User: The target is the lichenan-specific phosphotransferase enzyme IIA component from Bacillota, possibly just one domain of it, and the binder is an antibody Fv.

Target: MENAQPEKSQPDLEQIVFNLVLHGGNARAKAYEALDAAEAGDFTQAEKSLEEADEEFYEGHKYQNLLVQGQLEKDTTPSFLVIHAQDQLMTALAEKTLIKREISLYKRVHELEKKVR

Starting binder: VH: EVQLVESGGGLVQPGGSLRLSCAASGFTFSIRIMNWVRQAPGKGLEWVGEIKTKANGGTTHYAESVKGRFTISRDDSKNSLYLQMNSLKTEDTAVYYCARLFPAETEKEKRTGKNKPWGQGTTVTVSS VL: DIVMTQTPLSLSVTPGQPASISCKSSQSLLGFDGTNMLNWVLQKPGQSPQRLIYEATNRASGVPDRFSGSGSGTDFTLKISRVEAEDVGVYYCMQNGFTITFGQGTKLEIK

Predicted complex (target, then binder):
Amino acid sequence: MENAQPEKSQPDLEQIVFNLVLHGGNARAKAYEALDAAEAGDFTQAEKSLEEADEEFYEGHKYQNLLVQGQLEKDTTPSFLVIHAQDQLMTALAEKTLIKREISLYKRVHELEKKVR
Amino acid sequence: EVQLVESGGGLVQPGGSLRLSCAASGFTFSIRIMNWVRQAPGKGLEWVGEIKTKANGGTTHYAESVKGRFTISRDDSKNSLYLQMNSLKTEDTAVYYCARLFPAETEKEKRTGKNKPWGQGTTVTVSS
Amino acid sequence: DIVMTQTPLSLSVTPGQPASISCKSSQSLLGFDGTNMLNWVLQKPGQSPQRLIYEATNRASGVPDRFSGSGSGTDFTLKISRVEAEDVGVYYCMQNGFTITFGQGTKLEIK
């Protein structure tokens, strides 16, 4: 019976690309769920969804760090697909950051609406 | 109040098996990536592994020192994290911590100051 | 795995005096977004670890402002401007990239 050695625990390039897109997309989706909850006045749910977005973004960031490590070792130019996948994560960061400020705004609007009603 | 409480530690002979549990309360367990960290007597901290949320497939990652011997699982309905340890070695002797290692603070954690990302630990001794 | 090297491994300080702990990583911890995946953790005697600093420079809530973190890339420093008796314990740096590794720890004692 051949004793096959398991592969290293590090993901390969295809797995890195997949996870950048996956976690970037999930972070974005959860950030918009948080915004939707805030629009409806449910700030407890908004906070939960933002926490999920932050955790998803952080997971994607781990894969971004692996790209830097690999490029330093081989000094290779990243493919267009890799650059696009990384952009998904950076877009999620930008949207998440803006949504946090928009949720603060909804909190203020909600309080003002109480005062005029 | 946030709490993580480990249990299941004990004395076991080399080659034996043991299952650790971690009971979580005071936070939404199902949306958190969870980790095991260990500390050998008189030594520093060592990461054992992680398990992602069910929403992200419940996948696990392990330190090379335990890969193939240890298995992390979770039961979100019981707010519980598990560590199944097989083929135990004397170097696995340690206090085992259940931990949430998310580095950034959330707005809720900043506002409440209730940030207890580590349990109290449970002791595993592997000795002949 | 990324190796984290702390210096010194032991530190004995007179109360009121400053303390400084260095942490070096075998690989850069700096991401393209400018954040460093480096944390500082304190384990007081008989207690489980607690968060001090995250992302190299951010103090966790409830951590006194006499603690500060600095550095980027591979070289990081934790400073305590005025050591107090409650600061005794073992300080660990921790990288939290794809895998997680800790430094060896720095034991801080009061003279």

Where is the binding site?

Reply: It is mostly helical, centred on target residues 47 to 69. Acidic Glu51, Glu55 and Glu59 lead on to Tyr58, His61, Lys62 and Gln64, with Met90 and Leu93 nearby. Numbering runs sequentially along each chain, without an antibody scheme. All structures and outcomes here are computed, and none has been measured.

User: Evaluate the effect of VH p.Ile31Arg, p.Lys52Gly and p.Thr106Lys on affinity.

Reply: Predicted affinity decreases sharply. In the parent, meaning the best design so far, VH Ile31 rests against target Glu52, while VH Lys52 and Thr106 only graze the surface. The variant cannot be placed reliably, so the cause is unclear, but adding basic residues near these glutamates is no guarantee of improvement.

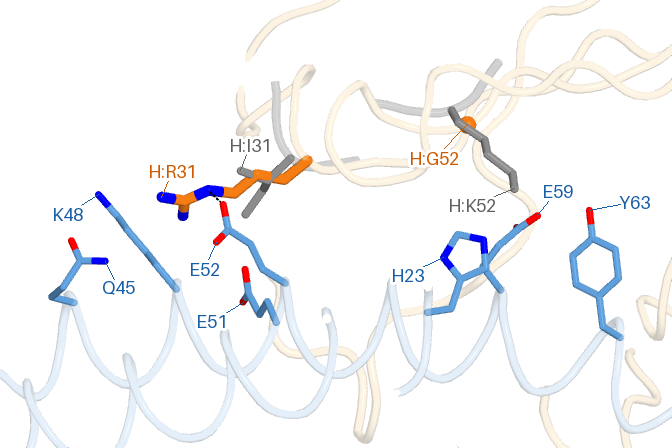
VH p.Ile31Arg and p.Lys52Gly near target Glu51, Glu52 and Glu59, with old side chains gray, new ones orange and target residues blue. Only one of the repeated predictions is pictured each time, with dashes for its possible hydrogen bonds; the text counts only contacts that most of the models share.

User: Would VH p.Phe102Met and p.Pro103Arg with VL p.Ser28Thr help or hurt?

Reply: Hurt badly, by prediction. The parent's VH Phe102 lies against target Asp54, Glu55 and Tyr58, and VL Ser28 has a backbone hydrogen bond with target Gln69. No dependable arrangement emerges afterwards. VH Pro103 has no lasting contact, but losing its rigidity along with the neighbouring aromatic ring may unsettle CDR-H3.

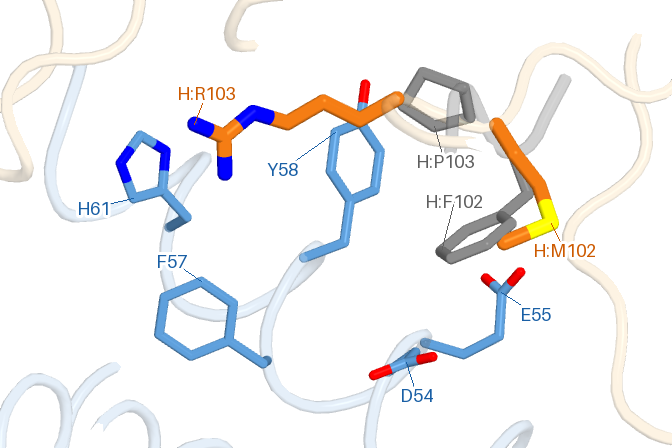
VH p.Pro103Arg and p.Phe102Met beside target Asp54, Glu55 and Tyr58.

User: Does VH p.Phe102Pro with VL p.Phe32Thr and p.Met37Phe help or hurt?

Reply: It hurts predicted binding greatly. In the parent, VH Phe102 and VL Met37 both meet target Tyr58, while VL Phe32 covers target Gln64, Val68 and Gln86. Reshaping all these surfaces may spoil the fit, though the new contacts are too uncertain to read.

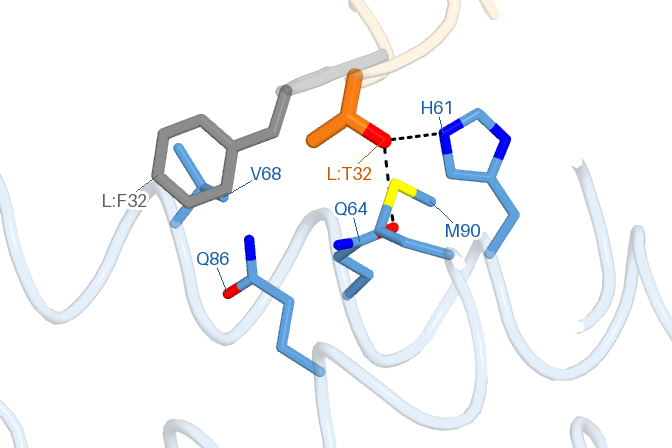
VL p.Phe32Thr among target Gln64, Val68 and Gln86.

User: What do VH p.Asn56Asp and p.Arg111Pro with VL p.Phe32Leu do to affinity?

Reply: They lower predicted affinity steeply, leaving no trustworthy complex. VH Asn56 hydrogen-bonds to target Asn26 and Glu56, and that glutamate could repel an aspartate. Proline cannot keep the salt bridge from VH Arg111 to target Glu47, and leucine offers less surface than VL Phe32. Any of these could contribute.

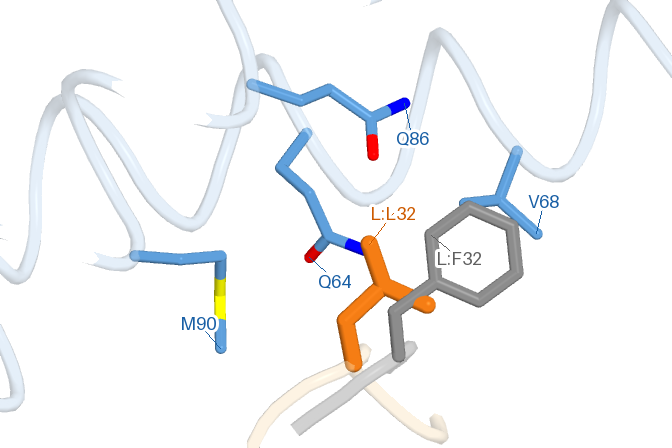
VL p.Phe32Leu with target Gln64, Val68, Gln86 and Met90.

User: I'm thinking about VH p.Ile33Arg and p.Ala104Glu with VL p.Met37Asp. Worth it?

Reply: Probably, yes. A large gain is predicted, and this variant becomes the parent. VH Ile33 sets a hydrocarbon against target Glu55 and Glu59, whereas arginine forms salt bridges with both and leans on target Tyr58, despite approaching the target's positive Lys62.

VL Met37 contacts target Tyr58 and His61; aspartate stays against His61 and hydrogen-bonds to it and to target Asn65. VH position 104 makes no stable contact either way. Some bonds disappear elsewhere, including the bridge from VH Arg32 to target Glu55. Better polar matching plausibly explains the gain, though no mutation is tested alone.

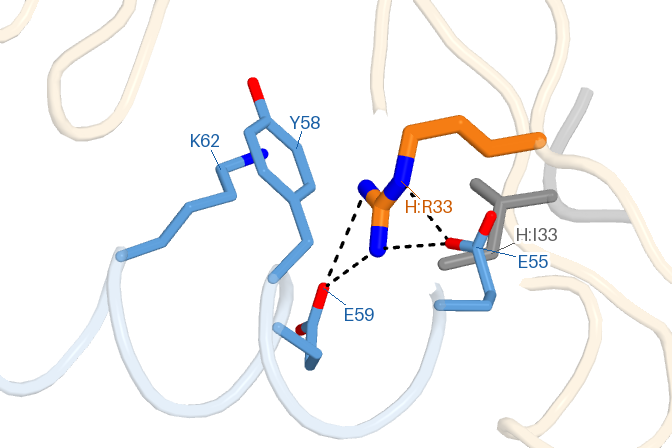
VH p.Ile33Arg with target Glu55, Tyr58, Glu59 and Lys62.

User: Rate VH p.Arg33Asp, p.Thr59Tyr and p.Phe102Val as a modification.

Reply: Most likely very harmful to predicted binding. Aspartate puts negative charge where VH Arg33 pairs with target glutamates, and valine removes the VH Phe102 ring from target Tyr58. VH Thr59 has no regular partner. Repulsion and lost packing are only inferences, since the variant's placement is unresolved.

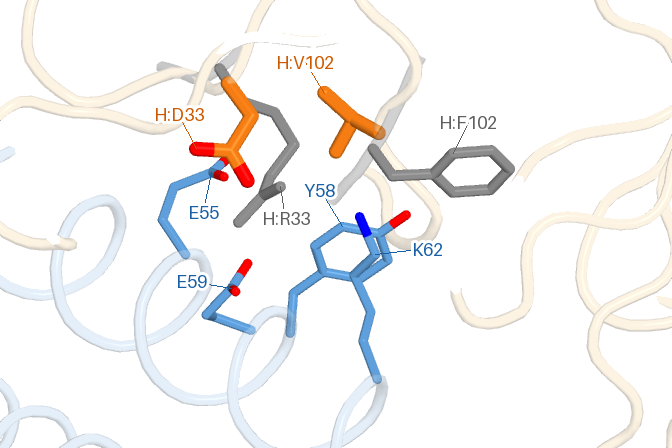
VH p.Arg33Asp and p.Phe102Val near target Glu55, Tyr58 and Glu59.

User: Evaluate VH p.Ile31Trp and p.Thr53Lys with VL p.Leu30Met.

Reply: Computed affinity decreases substantially. At VH 31, tryptophan keeps target Glu52 but exchanges target Lys48 for Lys30. At VH 53, lysine trades contact with target Glu55 for a salt bridge to Glu56. VL 30 still just brushes target Val68. Meanwhile, VH Arg33 loses its hold on target Glu55 and Tyr58, suggesting that the larger neighbours displace it.

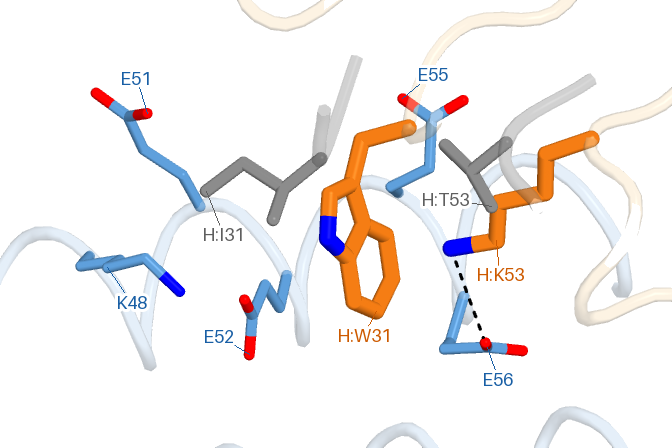
VH p.Ile31Trp and p.Thr53Lys alongside target Lys48, Glu52, Glu55 and Glu56.

User: Would VH p.Arg33Glu with VL p.Phe32Ile and p.Phe98Trp help or hurt?

Reply: Hurt, the prediction says. VH Glu33 pairs with target Lys62, perhaps partly compensating, but gives up arginine's salt bridges and sits near the target's negative Glu59. VL Ile32 keeps target Gln64 and swaps Val68 and Gln86 for Met90. VL Trp98 covers the same target residues as phenylalanine, without the backbone hydrogen bond to Lys62.

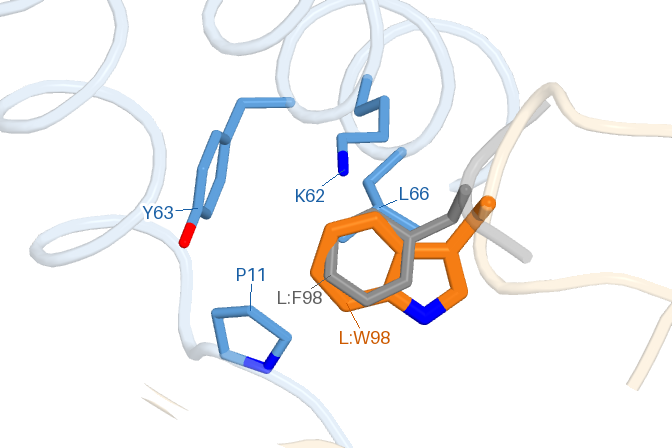
VL p.Phe98Trp among target Pro11, Lys62, Tyr63 and Leu66.

User: Do VL p.Leu30Lys, p.Asp37Arg and p.Gly97Pro help or hurt?

Reply: They hurt modelled binding severely, and no convincing complex forms. VL Leu30 and Gly97 only skim the target, but VL Asp37 bonds to target His61 and Asn65. A long, positive arginine probably cannot reproduce those bonds, and proline may distort CDR-L3.

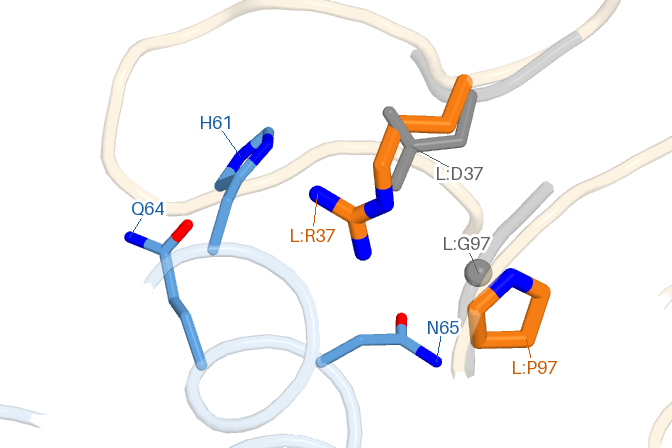
VL p.Asp37Arg and p.Gly97Pro near target His61, Gln64 and Asn65.

User: What do VH p.Arg32Lys and p.Asn56Tyr with VL p.Gly31Val do to affinity?

Reply: They are expected to lower it greatly. In this parent, VH Arg32 has no persistent contact, VH Asn56 grazes target His23, Glu55 and Glu56, and VL Gly31 hardly reaches target Asn65. With the variant's position uncertain too, the contacts do not explain the drop.

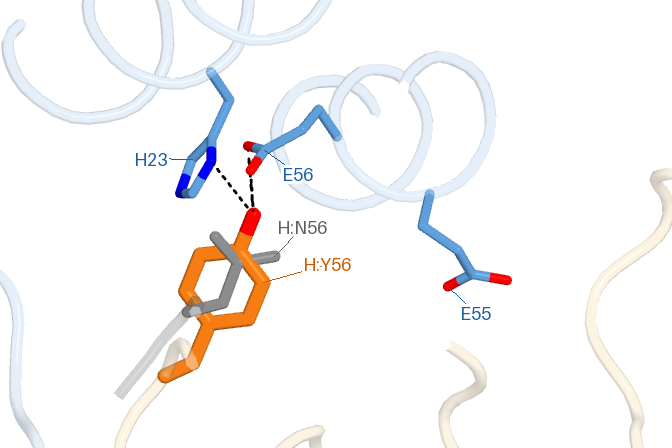
VH p.Asn56Tyr beside target His23, Glu55 and Glu56.

User: I'm considering VH p.Ile31Asp and p.Arg32His with VL p.Asp37Leu. Worth it?

Reply: Probably not; binding is predicted to fall a long way. VH Ile31 touches target Lys48 and Glu52, and these VH mutations make its loop more negative beside an acidic patch. Leucine also lacks the oxygens that let VL Asp37 bond to target His61 and Asn65. Both may matter, but there is no reliable structure to check.

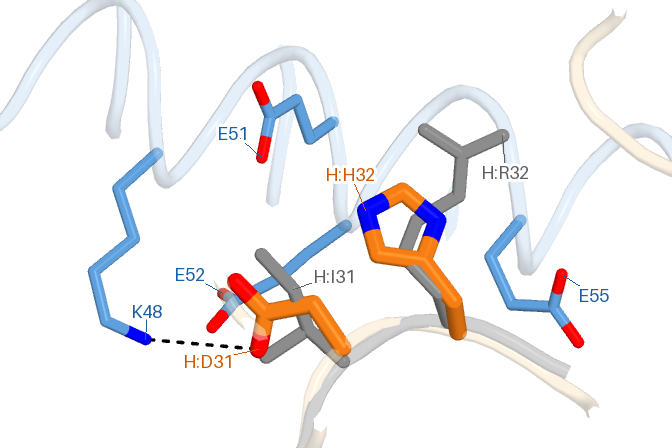
VH p.Ile31Asp and p.Arg32His facing target Lys48, Glu51, Glu52 and Glu55.

User: Rate VH p.Arg111Lys with VL p.Asp33Tyr and p.Thr35Ile.

Reply: Beneficial, most likely: predicted binding improves, and this variant becomes the parent. VL Asp33 scarcely reaches the target, whereas tyrosine nestles against target Phe57, His61, Gln64, Met90 and Leu93. That partly hydrophobic patch suits an aromatic ring, a plausible though unisolated source of the gain.

VL Ile35 loses threonine's faint contact with target His61, and VH 111 has no steady partner before or after. Elsewhere, VH Arg32 regains its bridge to target Glu55, and VL Gly97 adds a backbone hydrogen bond with target Asn65.

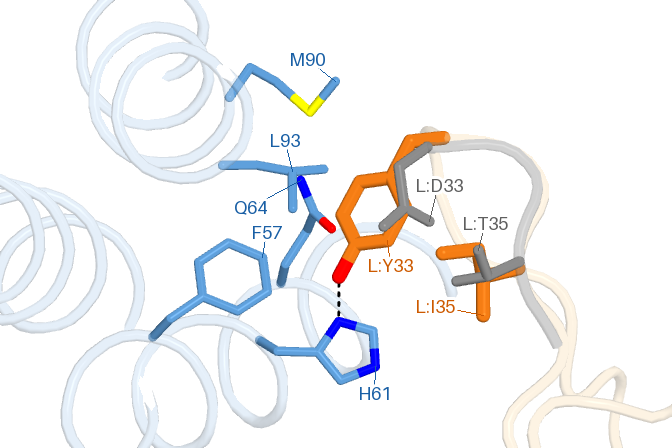
VL p.Asp33Tyr and p.Thr35Ile with target Phe57, His61, Gln64, Met90 and Leu93.

User: Evaluate VH p.Arg33Gly, p.Lys52Tyr and p.Thr106Tyr.

Reply: Predicted affinity decreases sharply. VH Gly33 keeps the backbone bond to target Glu55 but none of arginine's packing or salt bridges. VH Tyr52 lies against target Glu59 and Tyr63 and hydrogen-bonds to target Lys62, forfeiting lysine's bridge to Glu59. VH Tyr106 loses threonine's packing against target Glu51. The new contacts apparently cannot replace the charge pairing.

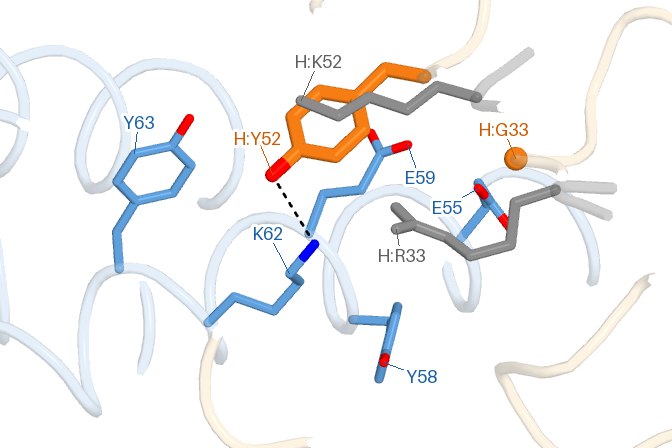
VH p.Arg33Gly and p.Lys52Tyr near target Glu55, Glu59, Lys62 and Tyr63.

User: Would VL p.Gly31Asp, p.Phe32Asn and p.Gly97Ala help or hurt?

Reply: Neither, really. Predicted binding is about level, and the parent stays. VL Asn32 only brushes the surface phenylalanine covers, but VL Asp31, unlike glycine, presses against and hydrogen-bonds to target His61. VL Ala97 keeps the backbone bond with target Asn65 and adds one with Lys62. VH residues 31 to 33 lose some contacts, so gains and losses may cancel.

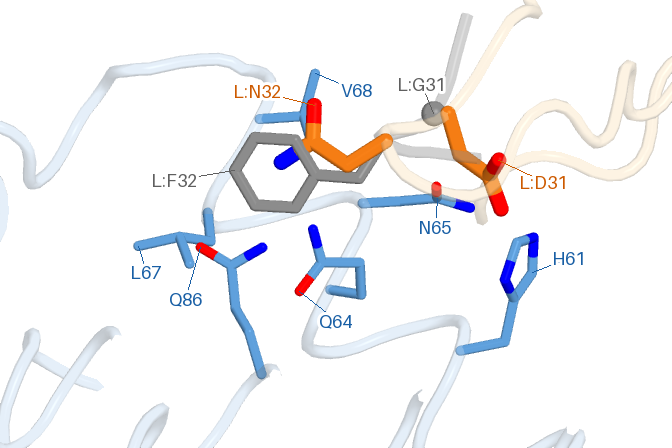
VL p.Phe32Asn and p.Gly31Asp beside target His61, Gln64, Val68 and Gln86.

User: Which design comes out best overall?

Reply: The one carrying VH p.Ile33Arg, p.Ala104Glu and p.Arg111Lys with VL p.Asp33Tyr, p.Thr35Ile and p.Met37Asp. It is predicted to bind far better than the start, with a confidently modelled interface.

Final binder: VH: EVQLVESGGGLVQPGGSLRLSCAASGFTFSIRRMNWVRQAPGKGLEWVGEIKTKANGGTTHYAESVKGRFTISRDDSKNSLYLQMNSLKTEDTAVYYCARLFPEETEKEKKTGKNKPWGQGTTVTVSS VL: DIVMTQTPLSLSVTPGQPASISCKSSQSLLGFYGINDLNWVLQKPGQSPQRLIYEATNRASGVPDRFSGSGSGTDFTLKISRVEAEDVGVYYCMQNGFTITFGQGTKLEIK

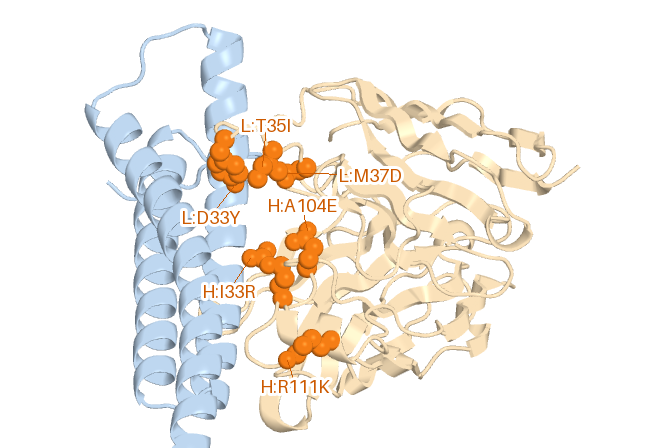
The whole final complex, with the target pale blue, the binder pale orange and side chains that differ from the start as orange spheres.

User: What does this target want from a binder?

Reply: The predictions favor positive side chains facing target Glu51, Glu55 and Glu59, notably VH Arg33, supported by VH Arg32 and Lys52. They favor a short hydrogen-bond acceptor at VL 37 for target His61 and Asn65. Aromatic rings suit VL 33 against target Phe57, Met90 and Leu93, VH 102 against target Tyr58, and VL 98 against target Tyr63 and Leu66. VL Phe32 appears replaceable when nearby contacts compensate.

They argue against removing or reversing the charge at VH 33, crowding it with larger neighbours, dropping the ring at VH 102, or placing hydrophobic or positive residues at VL 37. Because every variant combines mutations, each preference remains an inference.